# Side-chain choices in a minibinder against an IclR family regulator

This site asks a binder to cover exposed aromatic and aliphatic side chains, many of them on loops, while accommodating the charges and backbone polar groups between them. The target is a DNA-binding transcriptional regulator of the IclR family from Pseudomonadota, possibly a single domain of it, and the binder is a helical protein of 93 residues. All structures and binding effects described here come from computation, not measurement.

Target sequence: MIEQLFHFQSRWKEELVVSGSGGSFVLELPMGVLSAYLPTEAEWRRRAPEWTRSLWPELKRELEKWCHENNAQFYVDPSAGVYSL

Starting binder sequence: SAAALAAQIENAFRWYYRNARDNRDYIRLLIDFLLEGAEGSSDYKILLLLFKNIDDLSEEDYRTLFEIMIKYPEAQRDLRLARREERERAERQ

Predicted complex (target, then binder):
């Protein structure tokens, strides 16, 4: 069984709601060619919810999988947003 | 592959279309950014007509708008950044 730490749900407007054991947060999902944006690992350590700060590799892997399954592009962008739900 | 790219674009249009009809204020904002990016092009007149008729757009009109949007990555980026700033401001309050 593959351990999956995060659940992803798209929400209008341009939001990707990410949920896990410590709570929820929101990533950007801009319109156009559907694209998800994840901050760099360095930025994640600085500004992400505390319970996720050591989980960036797992989050990246799981978000890439979600993007593949949903025919979305995936970008790592140091200026990408991380927002409260 | 070309088939995978085509599927990606069609999926993006379907996502956009499902949401756009019920969010016309957001679509007006999108057109405003595109008009700025499309100034001096043949798309500009098309965008003005879409904007004028925003309450009566057909599915094909929404597809035309979507196809124009894809051609203006700088306008898309500017909209994305404006939305980021708006959300960050809300987070600070």
């Amino acid at each position: 069984m593959i351990e999956q730490l995060f659940h992803f749900q798209s929400r209008w407007k341009e939001e990707l709601v990410v949920s896990g054991s410590g709570g929820s947060f929101v990533l950007e999902l801009p319109m156009g060619v559907l694209s998800a944006y994840l901050p760099t690992e360095a930025e994640w350590r600085r500004r992400a919810p505390e319970w996720t700060r050591s989980l960036w590799p797992e989050l990246k892997r799981e978000l890439e999988k979600w993007c593949h399954e949903n025919n979305a592009q995936f970008y790592v962008d140091p200026s990408a947003g991380v927002y409260s739900l | 592959s070309a088939a995978a790219l085509a599927a990606q674009i069609e999926n993006a249009f379907r996502w956009y279309y499902r949401n756009a009809r019920d969010n016309r204020d957001y679509i007006r904002l999108l057109i405003d950014f595109l008009l700025e990016g499309a100034e001096g092009s043949s798309d500009y007149k098309i965008l003005l007509l879409l904007f004028k008729n925003i309450d009566d757009l057909s599915e094909e009109d929404y597809r035309t708008l979507f196809e124009i949007m894809i051609k203006y990555p700088e306008a898309q980026r500017d909209l994305r950044l404006a939305r980021r700033e708006e959300r960050e401001r809300a987070e600070r309050q």

Each mutant is made from and compared with the current lead, which is initially the starting binder.

## 1. Asparagine in place of Arg84

With asparagine in place of Arg84 on binder helix 5, the mutant ranks about the same, and the current lead stays. The arginine forms salt bridges with target Glu28 and Asp77 and hydrogen-bonds to Ser79. The shorter, neutral asparagine instead hydrogen-bonds to target Glu28 and Tyr83. These bonds, with new contacts from binder Trp15 and Asn19, may offset the lost charge pairing.

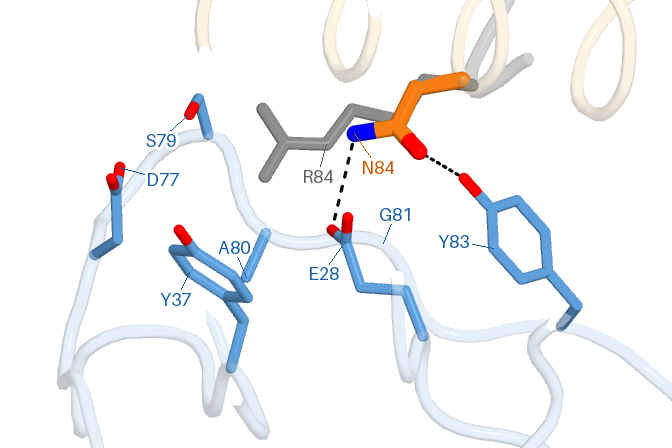
Asparagine (orange) in place of binder Arg84 (gray), with target residues including Glu28, Asp77, Ser79 and Tyr83 in blue. In every panel, a dashed line is a polar contact in that particular model; the discussion ignores those that don't recur across predictions.

## 2. Glutamine in place of Asn11

Glutamine in place of Asn11 on binder helix 1 leaves predicted affinity essentially unchanged and is not kept. Both amides lie against target Asn71, but the hydrogen bond moves from the backbone of target Asn70 to Asn71. The extra methylene seems to exchange one polar contact for a comparable one.

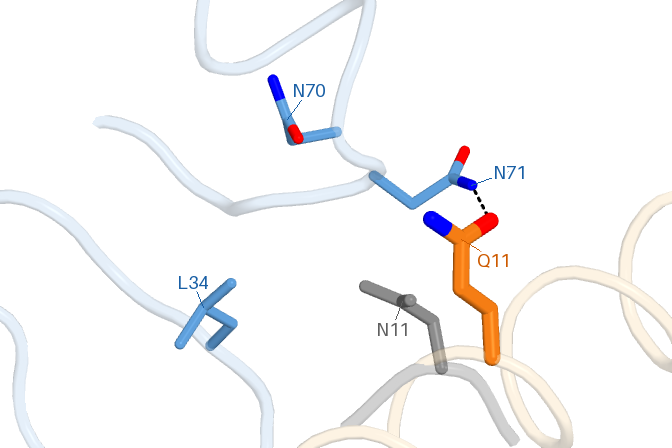
Glutamine in place of binder Asn11, near target Leu34, Asn70 and Asn71.

## 3. Tyrosine in place of Arg87

The mutant with tyrosine in place of Arg87, on binder helix 5, ranks worse and is set aside. The arginine rests against target Tyr83. An aromatic ring could in principle do likewise, but the mutant cannot be placed reliably, so its contacts offer no explanation.

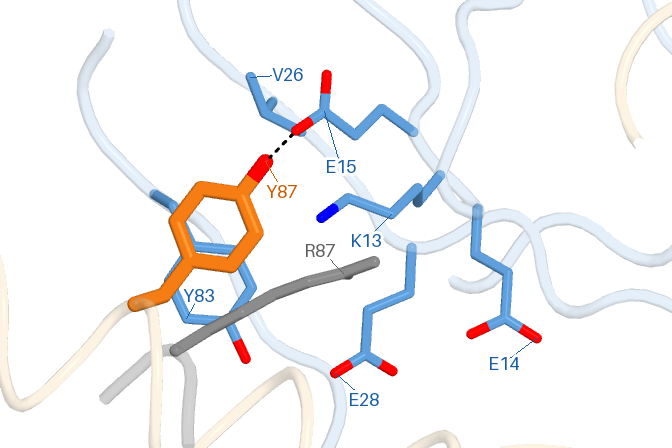
Tyrosine in place of binder Arg87, with target residues including Glu14, Glu15, Glu28 and Tyr83.

## 4. Arginine in place of Asn19, threonine in place of Gln76

With arginine in place of Asn19 on binder helix 1 and threonine in place of Gln76 on helix 5, predicted affinity rises sharply. This mutant becomes the current lead.

Threonine sits against target Met31 and Gly32, which the glutamine only grazes, while Arg19 contacts target Trp12 as the asparagine does. Binder Trp15 gains packing with target Trp66 and Asn70, binder Asn11 shifts its hydrogen bond to the backbone of target Asn71, and binder Asn11 and Asn23 lose some packing. A compact threonine may fit the target loop better, and arginine may offer the indole a broader, cationic surface, but this pair does not separate their contributions.

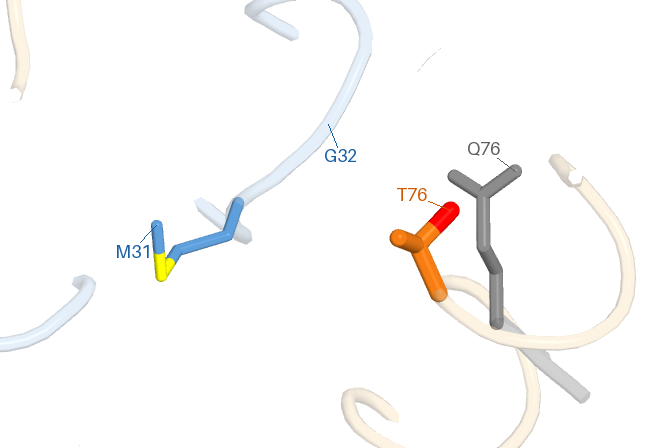
Threonine in place of binder Gln76, beside target Met31 and Gly32.

## 5. Phenylalanine in place of Tyr26

Phenylalanine in place of Tyr26 on binder helix 2 is predicted to destabilize the complex severely, so tyrosine stays. Its ring lies among target Trp12, Lys13, Glu14 and Met31, and it hydrogen-bonds to Glu14. Phenylalanine lacks only the hydroxyl, which suggests that this bond matters, although the mutant's own binding geometry is uncertain.

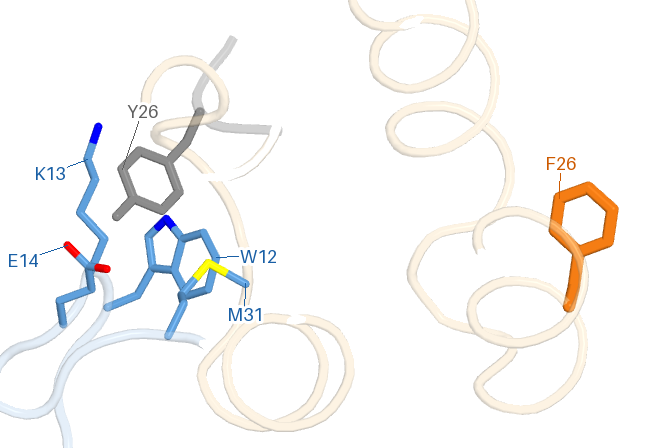
Phenylalanine in place of binder Tyr26, overlaid on the current lead's pose with target Trp12, Lys13, Glu14 and Met31.

## 6. Aspartate in place of Asn23

Aspartate in place of Asn23, in the loop after binder helix 1, has a positive predicted effect and joins the current lead. It preserves the asparagine's packing and hydrogen bond with target Trp12 and adds a salt bridge to target Lys13. Binder Arg83 also gains packing against target Glu14. The likely benefit is a complementary charge at almost no cost in shape.

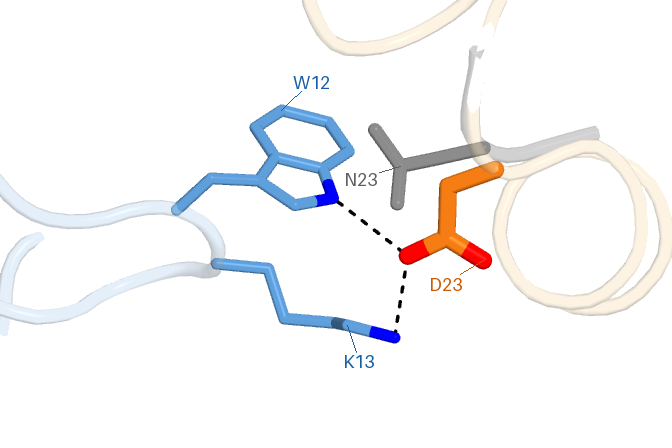
Aspartate in place of binder Asn23, next to target Trp12 and Lys13.

## 7. Tyrosine in place of Arg87

On the updated lead, tyrosine in place of binder Arg87 ranks far worse and is dropped. Here the arginine forms a salt bridge with target Glu15, lies against Tyr83 and hydrogen-bonds to the Ser84 backbone, despite the like charge of target Arg11 nearby. No dependable arrangement emerges for the mutant, but a neutral ring cannot keep the salt bridge, which may contribute to the loss.

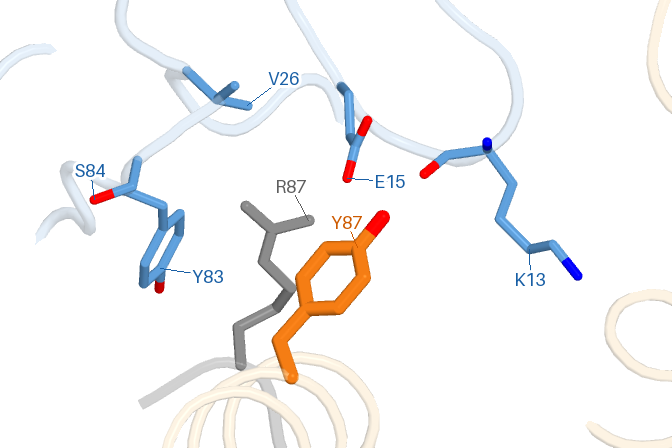
Tyrosine in place of binder Arg87, superimposed on the current lead's pose near target Glu15, Tyr83 and Ser84.

## 8. Glutamate in place of Arg84

Glutamate in place of binder Arg84 makes predicted affinity fall steeply, and the current lead stands. In that lead, the arginine touches target Glu28 and hydrogen-bonds to Ser79. The mutant's contacts are unresolved. Since neutral asparagine is tolerated here in the starting binder, repulsion from the acidic target surface around Glu28 is a likelier cause than the loss of arginine alone.

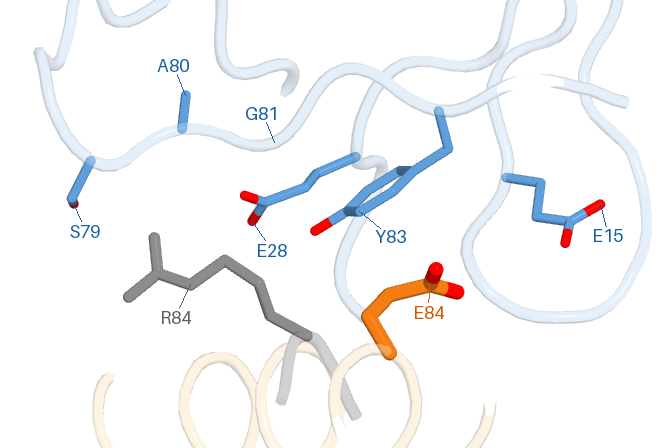
Glutamate in place of binder Arg84, with target residues including Glu15, Glu28, Ser79 and Tyr83.

## 9. Asparagine in place of Arg19, alanine in place of Leu30

Combining asparagine in place of binder Arg19 with alanine in place of Leu30, on helix 2, has a strongly negative predicted effect. Neither mutation is kept. Arg19 lies against target Trp12, whereas Leu30 only brushes target Met31, and the mutant has no trustworthy placement. The reversal at position 19 is a plausible cause, but trimming the leucine could also loosen the binder's own fold.

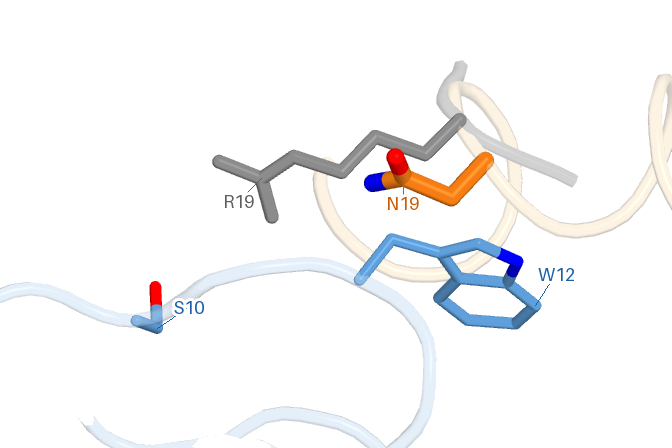
Asparagine in place of binder Arg19, near target Ser10 and Trp12.

## 10. Phenylalanine in place of Tyr16, threonine in place of Arg87

A mutant carrying phenylalanine in place of Tyr16 on binder helix 1 and threonine in place of Arg87 ranks far worse and is discarded. Tyr16 contacts target Trp12 and Met31 and hydrogen-bonds to the backbone of Pro30 and Gly32. Phenylalanine has no hydroxyl for such bonds, and threonine lacks the reach and charge that pair Arg87 with target Glu15. Either loss could be responsible, and the modelled complex is too uncertain to tell.

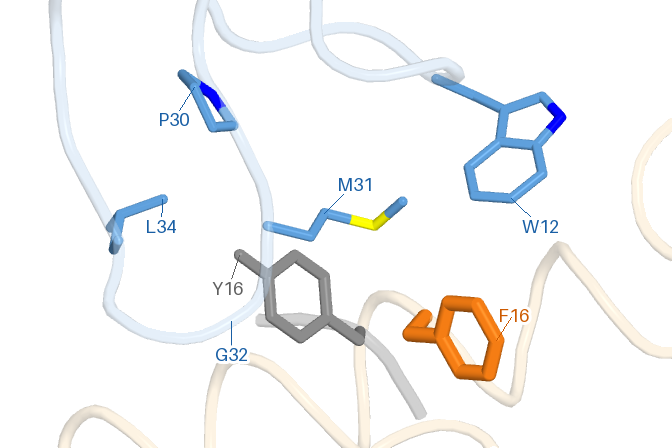
Phenylalanine in place of binder Tyr16, among target Trp12, Pro30, Met31, Gly32 and Leu34.

## 11. Leucine in place of Arg19

With leucine in place of binder Arg19, predicted affinity falls a long way, so arginine is retained. The arginine's partner is target Trp12; where leucine would sit is unclear. This single mutation shows that position 19 matters to the prediction in its own right, and suggests that hydrophobicity alone does not satisfy the indole.

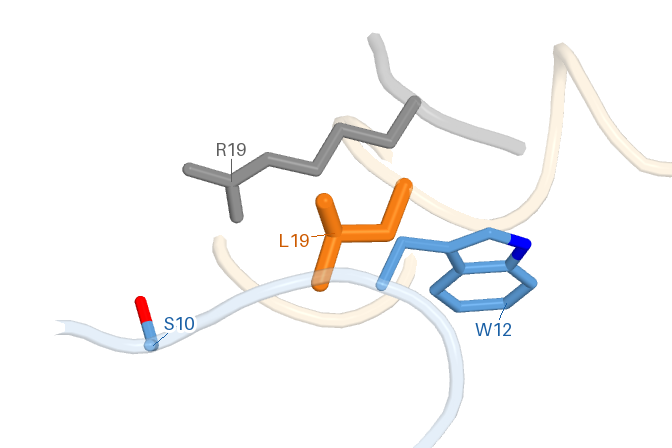
Leucine in place of binder Arg19, beside target Ser10 and Trp12.

## 12. Phenylalanine in place of Arg19

Phenylalanine in place of binder Arg19 is predicted to destabilize the complex greatly and is not adopted. The ring might be expected to take over the contact with target Trp12, yet no convincing bound geometry results. Taken with the leucine and asparagine variants, this points to a preference for a long, positive side chain, perhaps through a cation–π interaction, though the lead's model shows only packing.

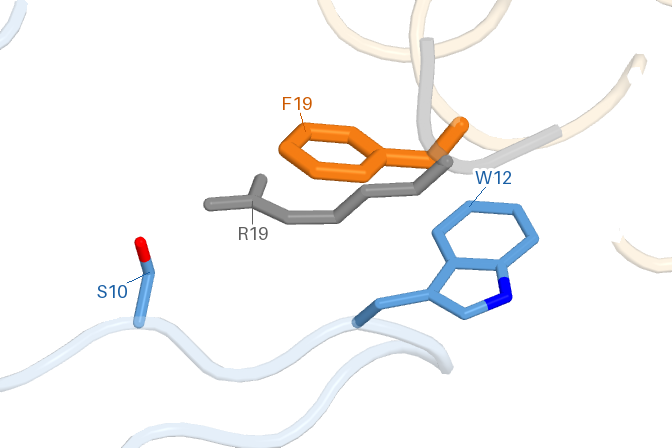
Phenylalanine in place of binder Arg19, shown with target Ser10 and Trp12.

## 13. Alanine in place of Arg80, tryptophan in place of Arg87

For alanine in place of Arg80 and tryptophan in place of Arg87, both on binder helix 5, the predicted effect is large and negative. The current lead is unchanged. Arg80 forms salt bridges with target Glu28 and Asp77 and lies against Pro30 and Tyr37, while binder Arg87 pairs with target Glu15. Removing positive charge opposite this acidic surface is probably costly, but the mutant's position is uncertain and neither mutation can be singled out.

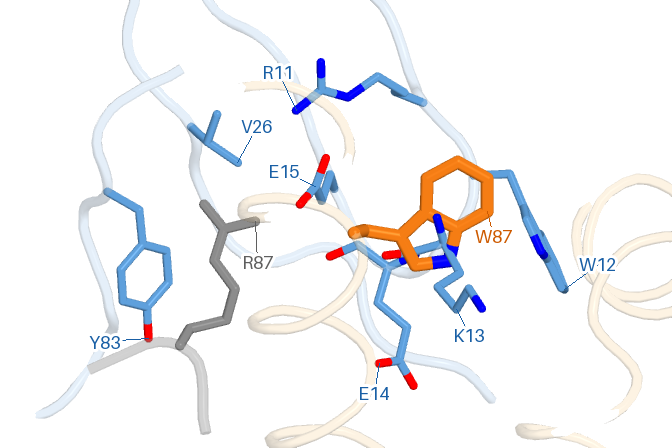
Tryptophan in place of binder Arg87, laid onto the current lead's pose with target residues including Arg11, Glu15 and Tyr83.

## 14. Histidine in place of Asn11

Histidine in place of binder Asn11 is predicted to stabilize the complex and is carried into the current lead. The asparagine only hydrogen-bonds to the backbone of target Asn71. Histidine bonds to the backbone of target Asn70 and also packs against Leu34 and Asn71. Its flat ring may supply surface that glutamine, with its level result, does not.

Changes elsewhere may contribute. Binder Arg80 gains a hydrogen bond to target Tyr37 and binder Arg84 a salt bridge to target Asp77, while binder Gln8 and Trp15 lose packing with target Val33 and Ser10, respectively.

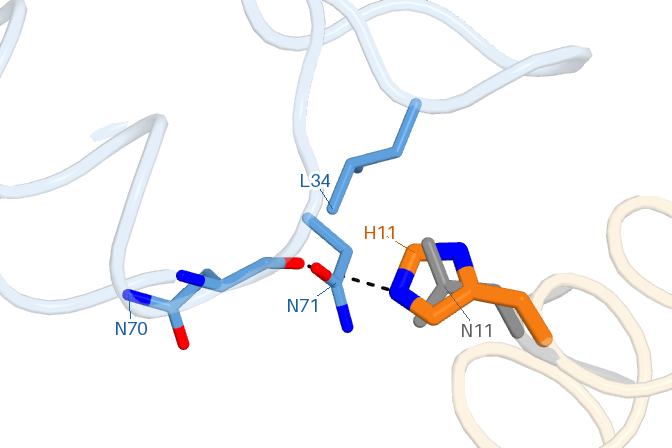
Histidine in place of binder Asn11, near target Leu34, Asn70 and Asn71.

## 15. Leucine in place of Gln8, tyrosine in place of Trp15

Leucine in place of Gln8 and tyrosine in place of Trp15, both on binder helix 1, give a mutant that ranks far worse and is set aside. Gln8 hardly reaches target Val33, whereas Trp15 nestles against target Leu34, Trp66 and Asn70. That makes the smaller ring the likelier cause, although the mutations come together and their new contacts cannot be assigned.

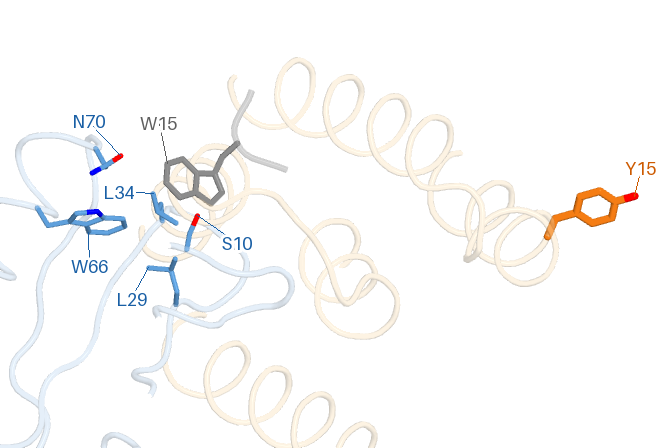
Tyrosine in place of binder Trp15, overlaid on the current lead's pose with target Ser10, Leu29, Leu34, Trp66 and Asn70.

## 16. Phenylalanine in place of Trp15

With phenylalanine in place of binder Trp15 as the only mutation, predicted affinity falls sharply, and tryptophan stays. Phenylalanine keeps the contact with target Leu34 but meets Ser10 and Leu29 instead of Trp66 and Asn70. A new hydrogen bond from binder Arg83 to the backbone of target Lys13 evidently does not compensate. The larger indole appears to span this patch better than a single ring.

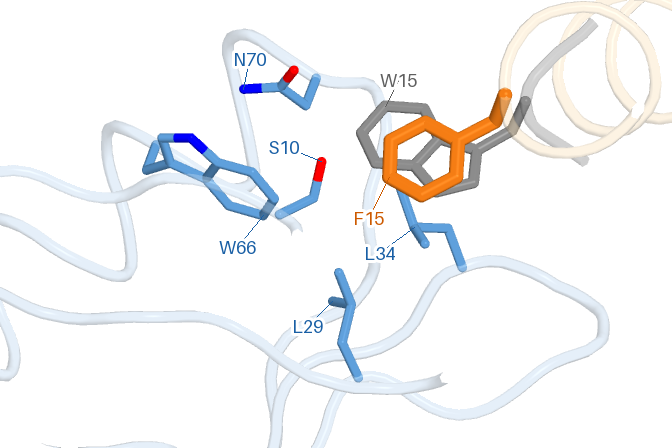
Phenylalanine in place of binder Trp15, among target Ser10, Leu29, Leu34, Trp66 and Asn70.

## The final design

The best design in the series is mutant 14, which ranks far better than the start and has a confidently predicted interface. It carries histidine in place of Asn11, arginine in place of Asn19, aspartate in place of Asn23 and threonine in place of Gln76.

Final binder sequence: SAAALAAQIEHAFRWYYRRARDDRDYIRLLIDFLLEGAEGSSDYKILLLLFKNIDDLSEEDYRTLFEIMIKYPEATRDLRLARREERERAERQ

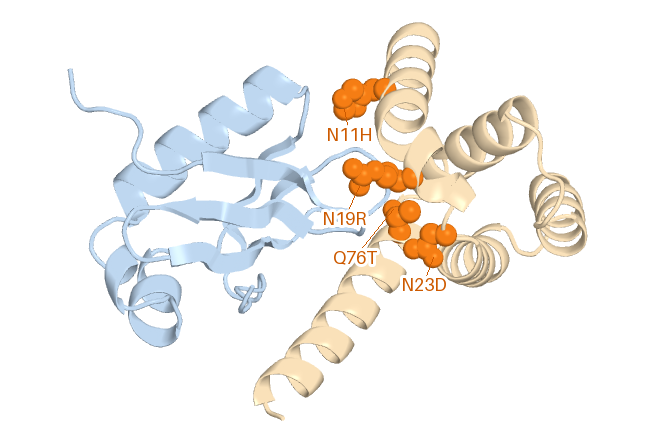
The whole final complex, with the target in pale blue, the binder in pale orange and side chains that differ from the start as orange spheres.

## What this target wants from a binder

Around target Leu34 and Asn70, the predictions favor tryptophan at binder position 15 and histidine, which both packs and hydrogen-bonds, at 11. Along target Trp12 to Glu14, they favor binder arginine at 19, aspartate at 23 and a hydroxyl-bearing tyrosine at 26. The target loop from Pro30 to Gly32 is met by binder Tyr16 and a compact Thr76, though neither is tested alone.

On binder helix 5, the favored design presents arginines at 80, 83, 84 and 87 toward a largely acidic surface, with binder Glu88 and Glu91 against target Tyr83. Position 84 accepts a neutral amide, at least in the starting binder, whereas every mutant that replaces Arg87 ranks worse.

The predictions argue against an acid at binder position 84, an aromatic ring at 87, a purely hydrophobic side chain at 19, a smaller ring at 15 and removal of the hydroxyl at 26. Overall, they favor side chains that cover the target's nonpolar surface while also answering a nearby charge or hydrogen-bonding group.